# Nanobody substitutions at the surface of an antibiotic biosynthesis monooxygenase

The target was an antibiotic biosynthesis monooxygenase from Actinomycetes.

Target sequence: MSSGPTAHASVLRHKAVPGRRDQLIEAWRRNMPEAVTDNDGHVAYVLCASFADPDELLIFQHYRSAADAQRFLGNPAYLKYLEESRDLLAGPPEVEPVEPLWSKGPVQDTVGPLNP

Starting nanobody, numbered sequentially: EVQLVESGGGVVQPGGSLRLSCAASGFTFSGSPLYWYRQAAGIERELIAAISRGGDTGYVDSVKGRFTISRDNSENTMYLQMNSLRAEDTGLYYCATWLYGGPLTALDYWGQGTLVTVSS

Backbone model:
Amino acid sequence: MSSGPTAHASVLRHKAVPGRRDQLIEAWRRNMPEAVTDNDGHVAYVLCASFADPDELLIFQHYRSAADAQRFLGNPAYLKYLEESRDLLAGPPEVEPVEPLWSKGPVQDTVGPLNP
Amino acid sequence: EVQLVESGGGVVQPGGSLRLSCAASGFTFSGSPLYWYRQAAGIERELIAAISRGGDTGYVDSVKGRFTISRDNSENTMYLQMNSLRAEDTGLYYCATWLYGGPLTALDYWGQGTLVTVSS
């Protein structure tokens, strides 16, 4: 496997063991929301349950930079999520690096947050 | 070196039973969840059963109630007891696990498969 520059955005697929998606969501909810919310390196994070596959979660995440993406890999809450979800995952998370081309919202890499 | 070796496949009539084994080595067996997959001709491999590190199980609907996954950590062996076999259960059966190689990396390990043929 060759490695290239770390992208600053990705689409992830987490496949749960059959019937365990709700438990996987709960592991995520226990560990990740505060870490993401408090992380200035995250521009966006969207956790989605798939309609097509009842055992699959889809995640879009977007960092300010590839360096911020790399730094988050050491976050204690993220590492705890990895440990708690280990038995709930049917395989390793699949990661597709992407480049965001446009988004609607108050927060982007090059634009400050919108005031309420 | 991680190795997974399946055995116990064969030819059986509809309604029959088989017990598959997966002998594992090269990793801490008790520290990893384990999986059975199957692959019928012309179809992608499908997960059919999983067993957690602590022995909790999960099954796809098509095998639930007919197949039982189990593990024996003292023998580094996982099993699949297959009862009430049907023609659509015919395929190559793989044991599998995956391990973190680092925070972003995961490594899949598969056996070579054992063939189950259900025919009259």

All structures and binding outcomes below were computed, and none was measured in an assay.

## The binder's CDR loops

Trial 1 combined Arg53Asn and Asp56Glu in CDR2. Binder Arg53 formed salt bridges with target Glu83 and Asp87, while Asp56 grazed target Arg20. Versus the parent sequence, the variant was predicted to be a far weaker binder. It could not be placed reliably on the target; lost charge pairing was a plausible cause, although neither substitution was isolated.

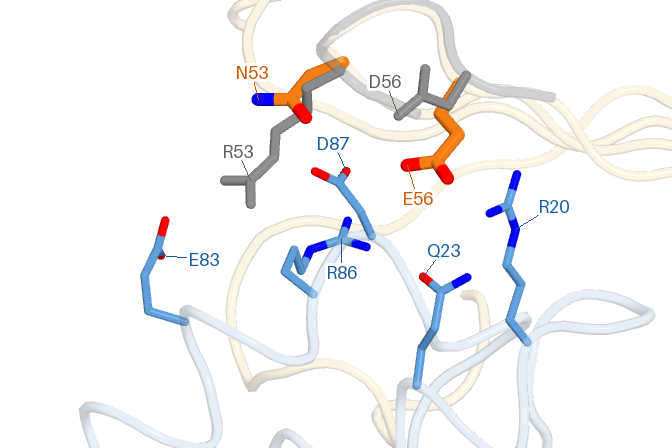
Arg53Asn and Asp56Glu overlaid on the parent pose near target Arg20, Glu83 and Asp87, with old side chains gray, new ones orange and target residues blue. The close-ups each come from a single predicted structure, whose polar contacts are dashed; the text goes by what most predictions agree on, which may be fewer bonds.

Trial 2 paired Tyr35Trp with Arg53Tyr, again replacing the salt-bridging arginine. In CDR1, Tyr35 hydrogen-bonded to the backbone of target Leu89 and rested against Ala90. Binding was expected to decrease sharply. No dependable pose emerged, perhaps because both the Tyr35 hydroxyl and the positive charge were gone.

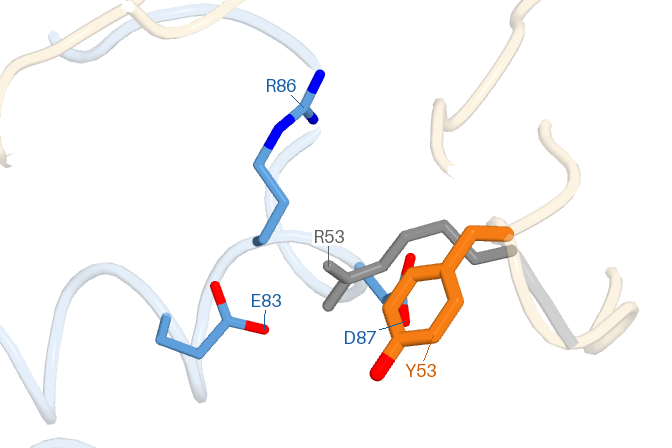
Arg53Tyr on the parent pose, near target Glu83, Arg86 and Asp87.

Trial 3 introduced Ser52Tyr in CDR2 and Ala106Val in CDR3, where the original residues touched target Asp87 and Pro92, respectively. The predicted effect was strongly unfavorable. The binding mode was uncertain, and either larger side chain may have crowded the interface.

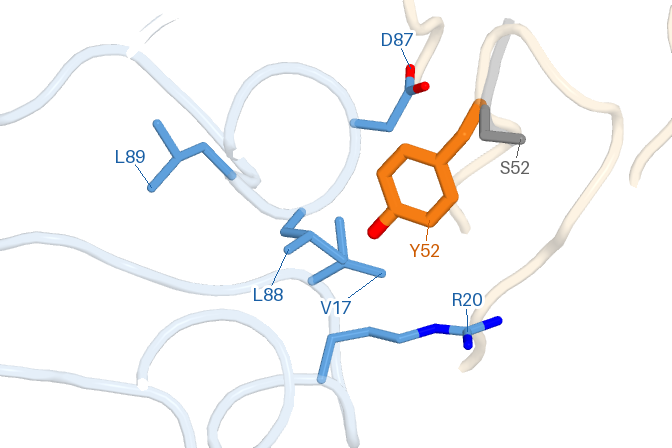
Ser52Tyr on the parent pose, near target Val17, Arg20 and Asp87.

Trial 4 made one substitution, Ala106Gly, removing the methyl group beside target Pro92. The computed outcome was essentially no change, and alanine was retained. Glycine only brushed the proline, suggesting that this contact contributed little.

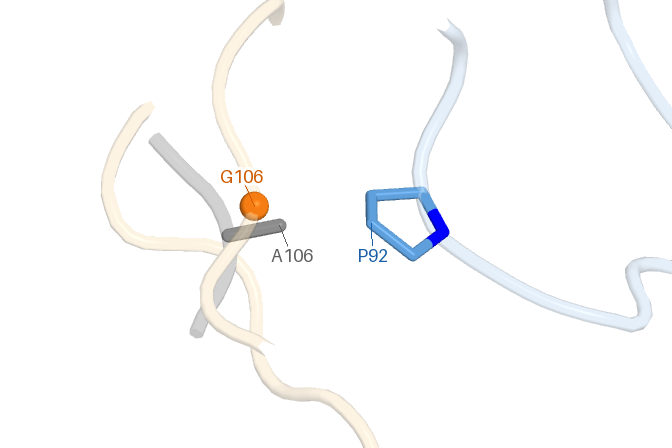
Ala106Gly beside target Pro92.

Trial 5 combined Tyr35Val, at the hydrogen bond to target Leu89, with Pro103Val, at a CDR3 contact with target Leu73. Relative to the parent sequence, predicted binding deteriorated greatly. No reliable pose was found. Valine's side chain cannot replace the tyrosine's hydrogen bond, though either substitution could have been responsible.

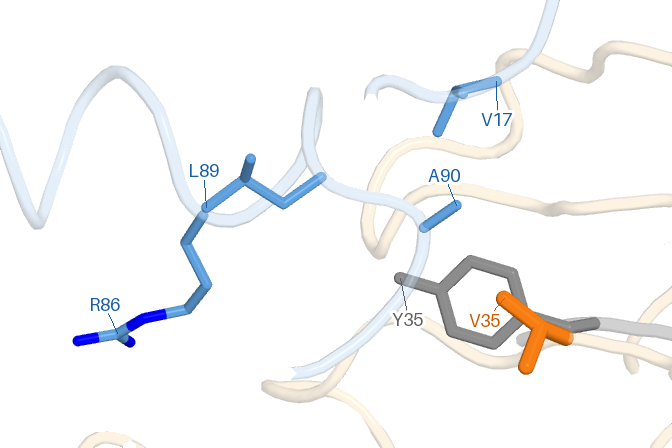
Tyr35Val near target Leu89 and Ala90.

Trial 6 tested Thr105Tyr at a CDR3 position without persistent target contact. The modelled interface became neither stronger nor weaker, and threonine was kept. Tyrosine also found no steady partner, which probably explained the tolerance.

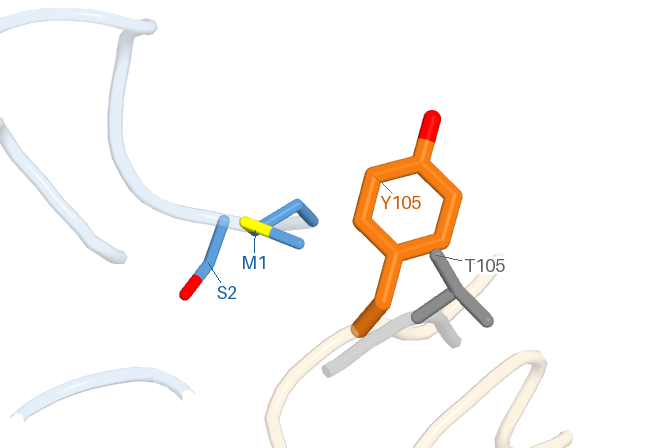
Thr105Tyr with target Met1 and Ser2.

Trial 7 joined Trp98Glu to Pro103Val, the latter beside target Leu73. In CDR3, Trp98 lay against target Arg86, Leu89, Gly91 and Pro92, with a backbone hydrogen bond to Arg86. The variant was predicted to bind far more weakly than the parent sequence. Its pose was unresolved. Glutamate seemed a poor replacement for a broad aromatic surface, but its effect could not be separated from that of Pro103Val.

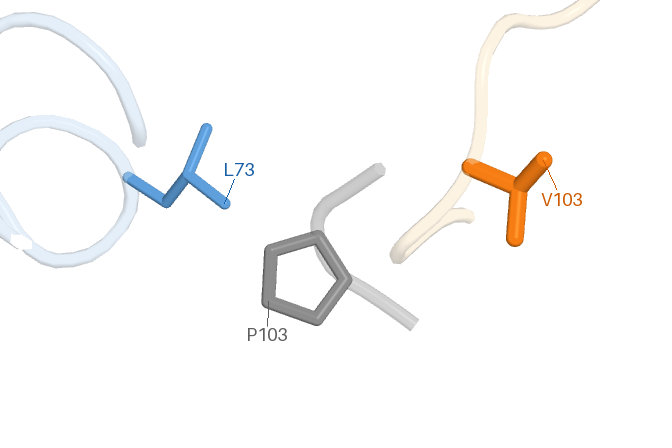
Pro103Val on the parent pose, beside target Leu73.

## CDR3 around target Pro92

Trial 8 tested Asp108Leu, where the binder's aspartate rested on target Pro92. Binding was expected to increase, and the variant became the parent sequence. Leucine kept the same contact, and a nonpolar side chain probably suited the proline ring better than a carboxylate, which is costly to shield from water.

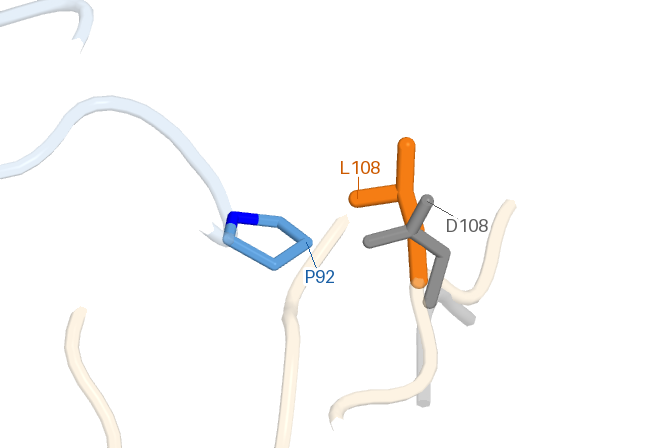
Asp108Leu beside target Pro92.

Trial 9 combined Pro103Gly and Leu108Trp. Binder Pro103 now only grazed target Leu73, while Leu108 touched target Pro92. The prediction was favorable, and both substitutions were carried forward. Gly103 remained marginal, Trp108 covered target Gly91 and Pro92, and binder Leu104 gained contacts with target Tyr78 and Leu82. A more flexible loop, the larger ring or both may have helped.

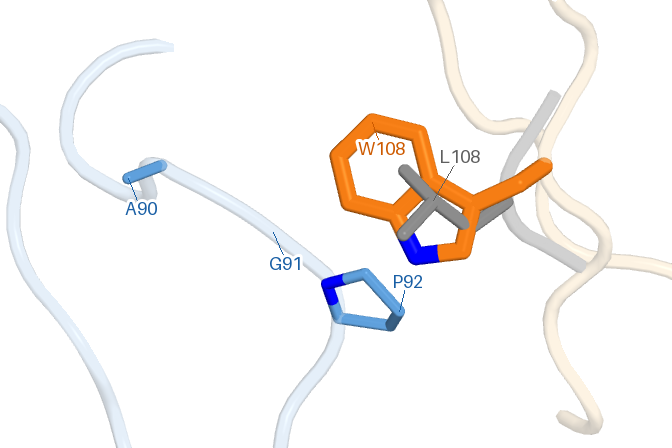
Leu108Trp near target Ala90, Gly91 and Pro92.

## The target's Val17–Arg20 and Glu83–Pro93 segments

Trial 10 paired Ser52Thr and Gly58Ser in CDR2. Ser52 touched target Asp87, and Gly58 skimmed target Val17 and Pro18. The computed outcome was no appreciable change, so the parent sequence stood. Thr52 kept its contact, while Ser58 met target Val17 and hydrogen-bonded to Arg20. Elsewhere, packing was gained at target Pro18 and Ala90 but lost at Tyr78, so the changes may have balanced.

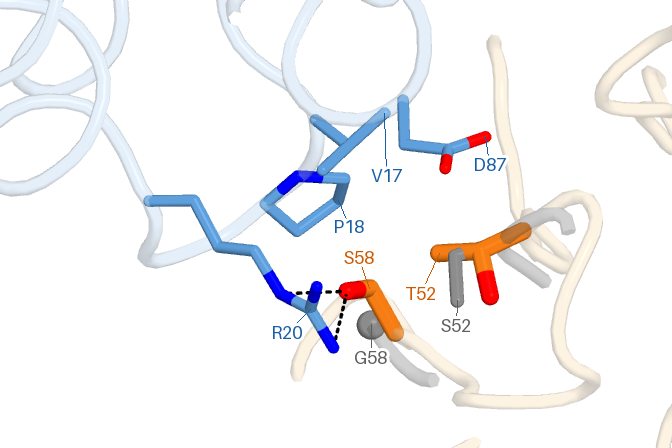
Gly58Ser and Ser52Thr with target Val17, Pro18, Arg20 and Asp87.

Trial 11 introduced Ser32Gly in CDR1 and Thr97Ser in CDR3, both at glancing contacts with target Arg86. Predicted binding deteriorated. Gly32 still brushed the arginine, Ser97 had no steady contact, and binder Tyr100 gained packing against target Leu82 and Pro93. These contacts did not explain the decline.

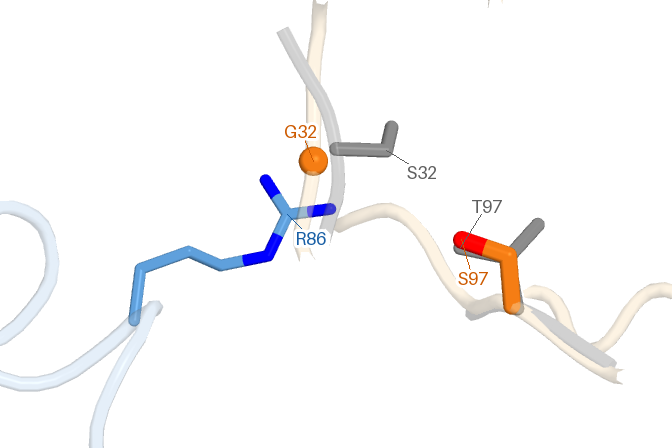
Ser32Gly and Thr97Ser near target Arg86.

Trial 12 tested Trp108Gln, replacing the ring over target Gly91 and Pro92. The modelled interface was about equally strong, and tryptophan was retained. Glutamine still touched target Pro92, suggesting that an uncharged side chain mattered more here than an aromatic one.

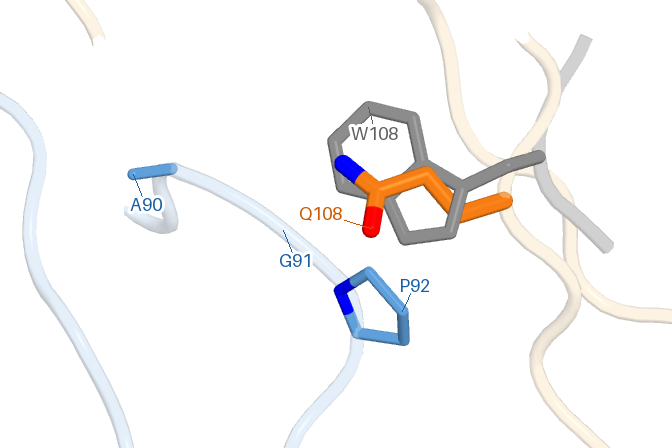
Trp108Gln near target Gly91 and Pro92.

Trial 13 tested Arg53Ala, removing the side chain that paired with target Glu83 and Asp87 and leaned on Arg86. The variant was predicted to be much the weaker binder. Alanine preserved only the backbone hydrogen bond to target Asp87, pointing to the arginine's charge and reach as major contributors.

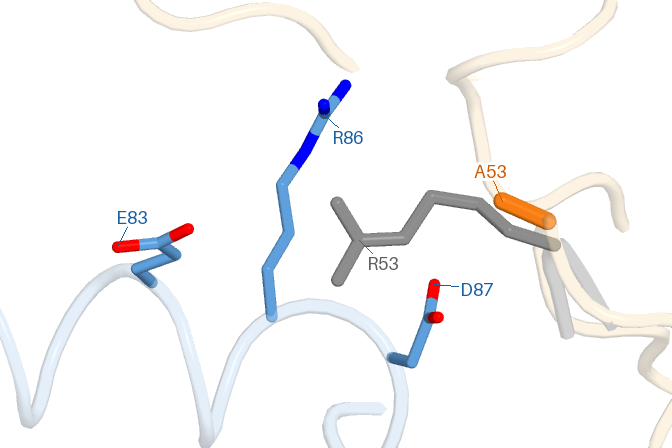
Arg53Ala with target Glu83, Arg86 and Asp87.

Trial 14 combined Ala50Trp, at a CDR2 contact with target Val17, and Trp98Tyr, at the ring spanning target Arg86 to Pro92. Binding was expected to decrease. Trp50 additionally reached target Pro18, but Tyr98 no longer touched target Leu89, and binder Thr57 lost its backbone hydrogen bond to target Arg20. Either added bulk in CDR2 or the smaller CDR3 ring could have been responsible.

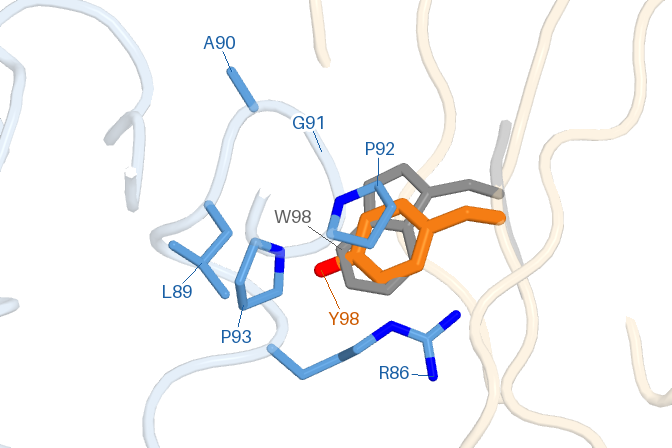
Trp98Tyr with target Arg86, Leu89, Gly91 and Pro92.

Trial 15 evaluated Pro33Tyr in CDR1, where proline sat against target Arg86 and Asp87. The prediction was strongly unfavorable. No trustworthy pose remained; tyrosine may have been too large, or the loop may have needed proline's rigidity.

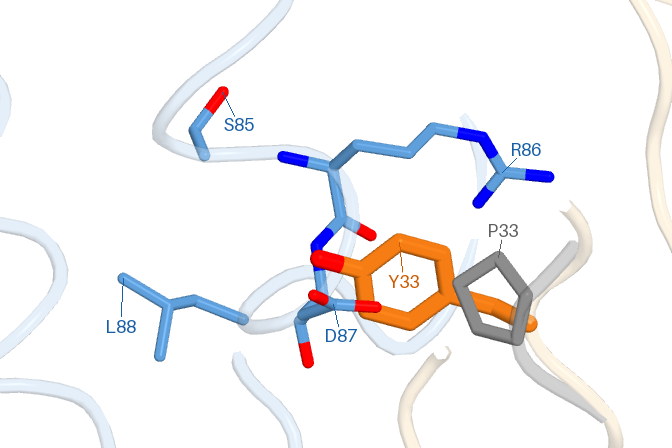
Pro33Tyr on the parent pose, near target Arg86 and Asp87.

Trial 16 made the substitution Trp98Gln, replacing the indole that contacted target Arg86, Leu89, Gly91 and Pro92. The computed outcome was a large decline. The variant had no well-defined pose, probably because a flexible polar side chain could not reproduce that broad packing.

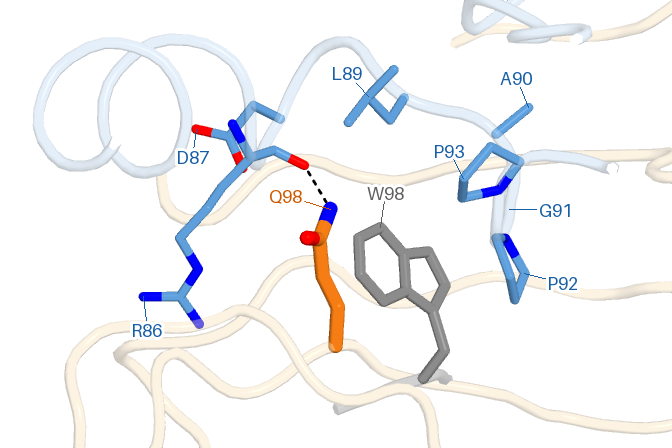
Trp98Gln with target Arg86, Leu89, Gly91 and Pro92.

Trial 17 placed Trp98Val against the same target patch. Predicted binding deteriorated severely. The pose was again uncertain, suggesting that hydrophobicity without the ring's size and flatness was insufficient.

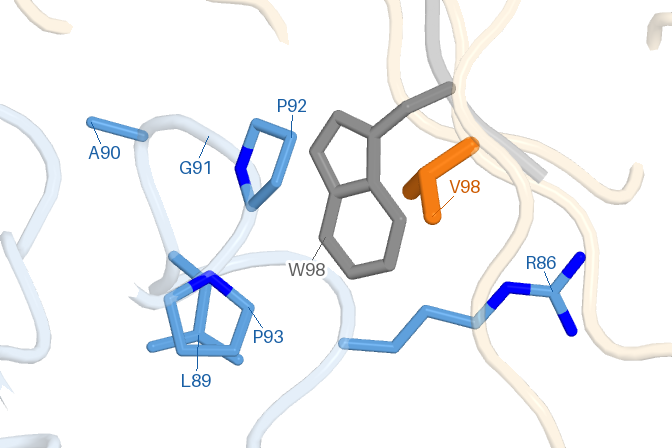
Trp98Val with target Arg86, Leu89, Gly91 and Pro92.

Trial 18 tested Gly58Ser alone, where glycine lightly touched target Val17 and Pro18. The modelled interface became stronger, and the variant became the parent sequence. Binder Ser58 and framework Val60 settled against target Pro18, while binder Ser32 gained a hydrogen bond to target Arg86. Serine may have improved the overall fit, a benefit that Ser52Thr apparently offset in trial 10.

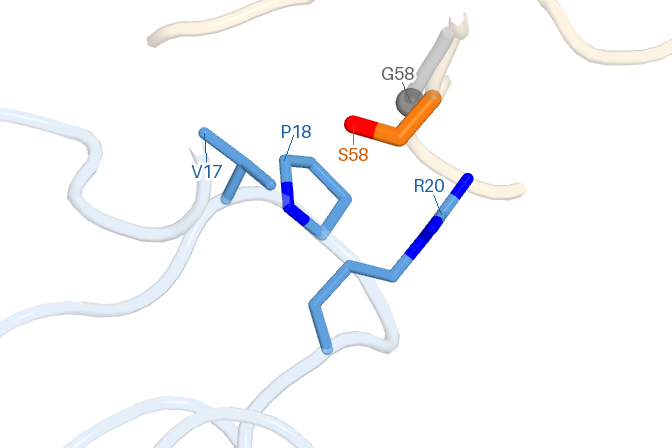
Gly58Ser near target Val17, Pro18 and Arg20.

Trial 19 combined Ser32Trp, at that hydrogen bond to target Arg86, with Trp98Tyr, at the broad CDR3 contact. Versus the parent sequence, the variant was predicted to be the weaker binder. Trp32 lay against target Arg86, while Tyr98 kept only target Gly91 and Pro92. New hydrogen bonds formed elsewhere, but binder Arg53 sat near the like-charged target Arg86. Rearrangement around that target residue may have outweighed the gains, with neither substitution isolated.

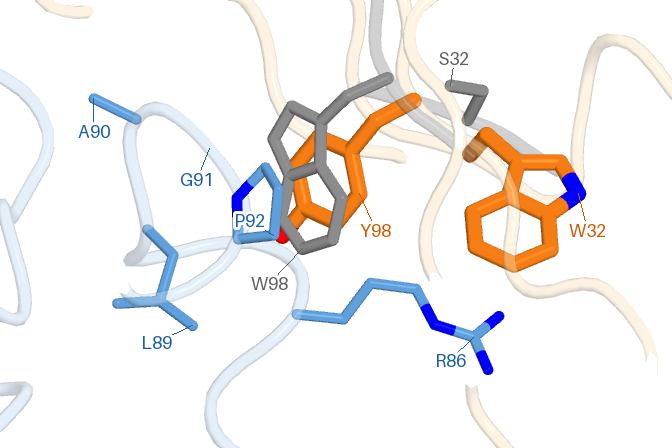
Trp98Tyr and Ser32Trp with target Arg86, Leu89, Gly91 and Pro92.

## The whole interface

The best design came from trial 18 and was predicted to bind far better than the starting nanobody, from which it differed by Gly58Ser, Pro103Gly and Asp108Trp.

Final sequence: EVQLVESGGGVVQPGGSLRLSCAASGFTFSGSPLYWYRQAAGIERELIAAISRGGDTSYVDSVKGRFTISRDNSENTMYLQMNSLRAEDTGLYYCATWLYGGGLTALWYWGQGTLVTVSS

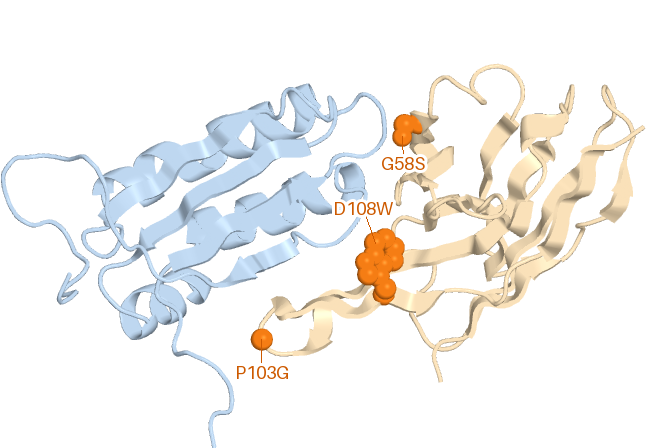
The final complex, with the target pale blue, the binder pale orange and side chains differing from the start as orange spheres.

The predictions favored two main binder anchors: a long, positive side chain at position 53 for target Glu83 and Asp87, and tryptophan at 98 across target Arg86, Leu89, Gly91 and Pro92. They also favored proline at binder position 33, serine at 58 beside target Pro18, and an uncharged residue at 108 over target Pro92. Support for binder Tyr35, Gly103 and small residues at 50 and 52 was less direct, coming from paired substitutions. Positions 105 and 106 tolerated the single changes tried. The predictions weighed most clearly against shrinking either anchor, putting a bulky ring at 33 or leaving aspartate at 108.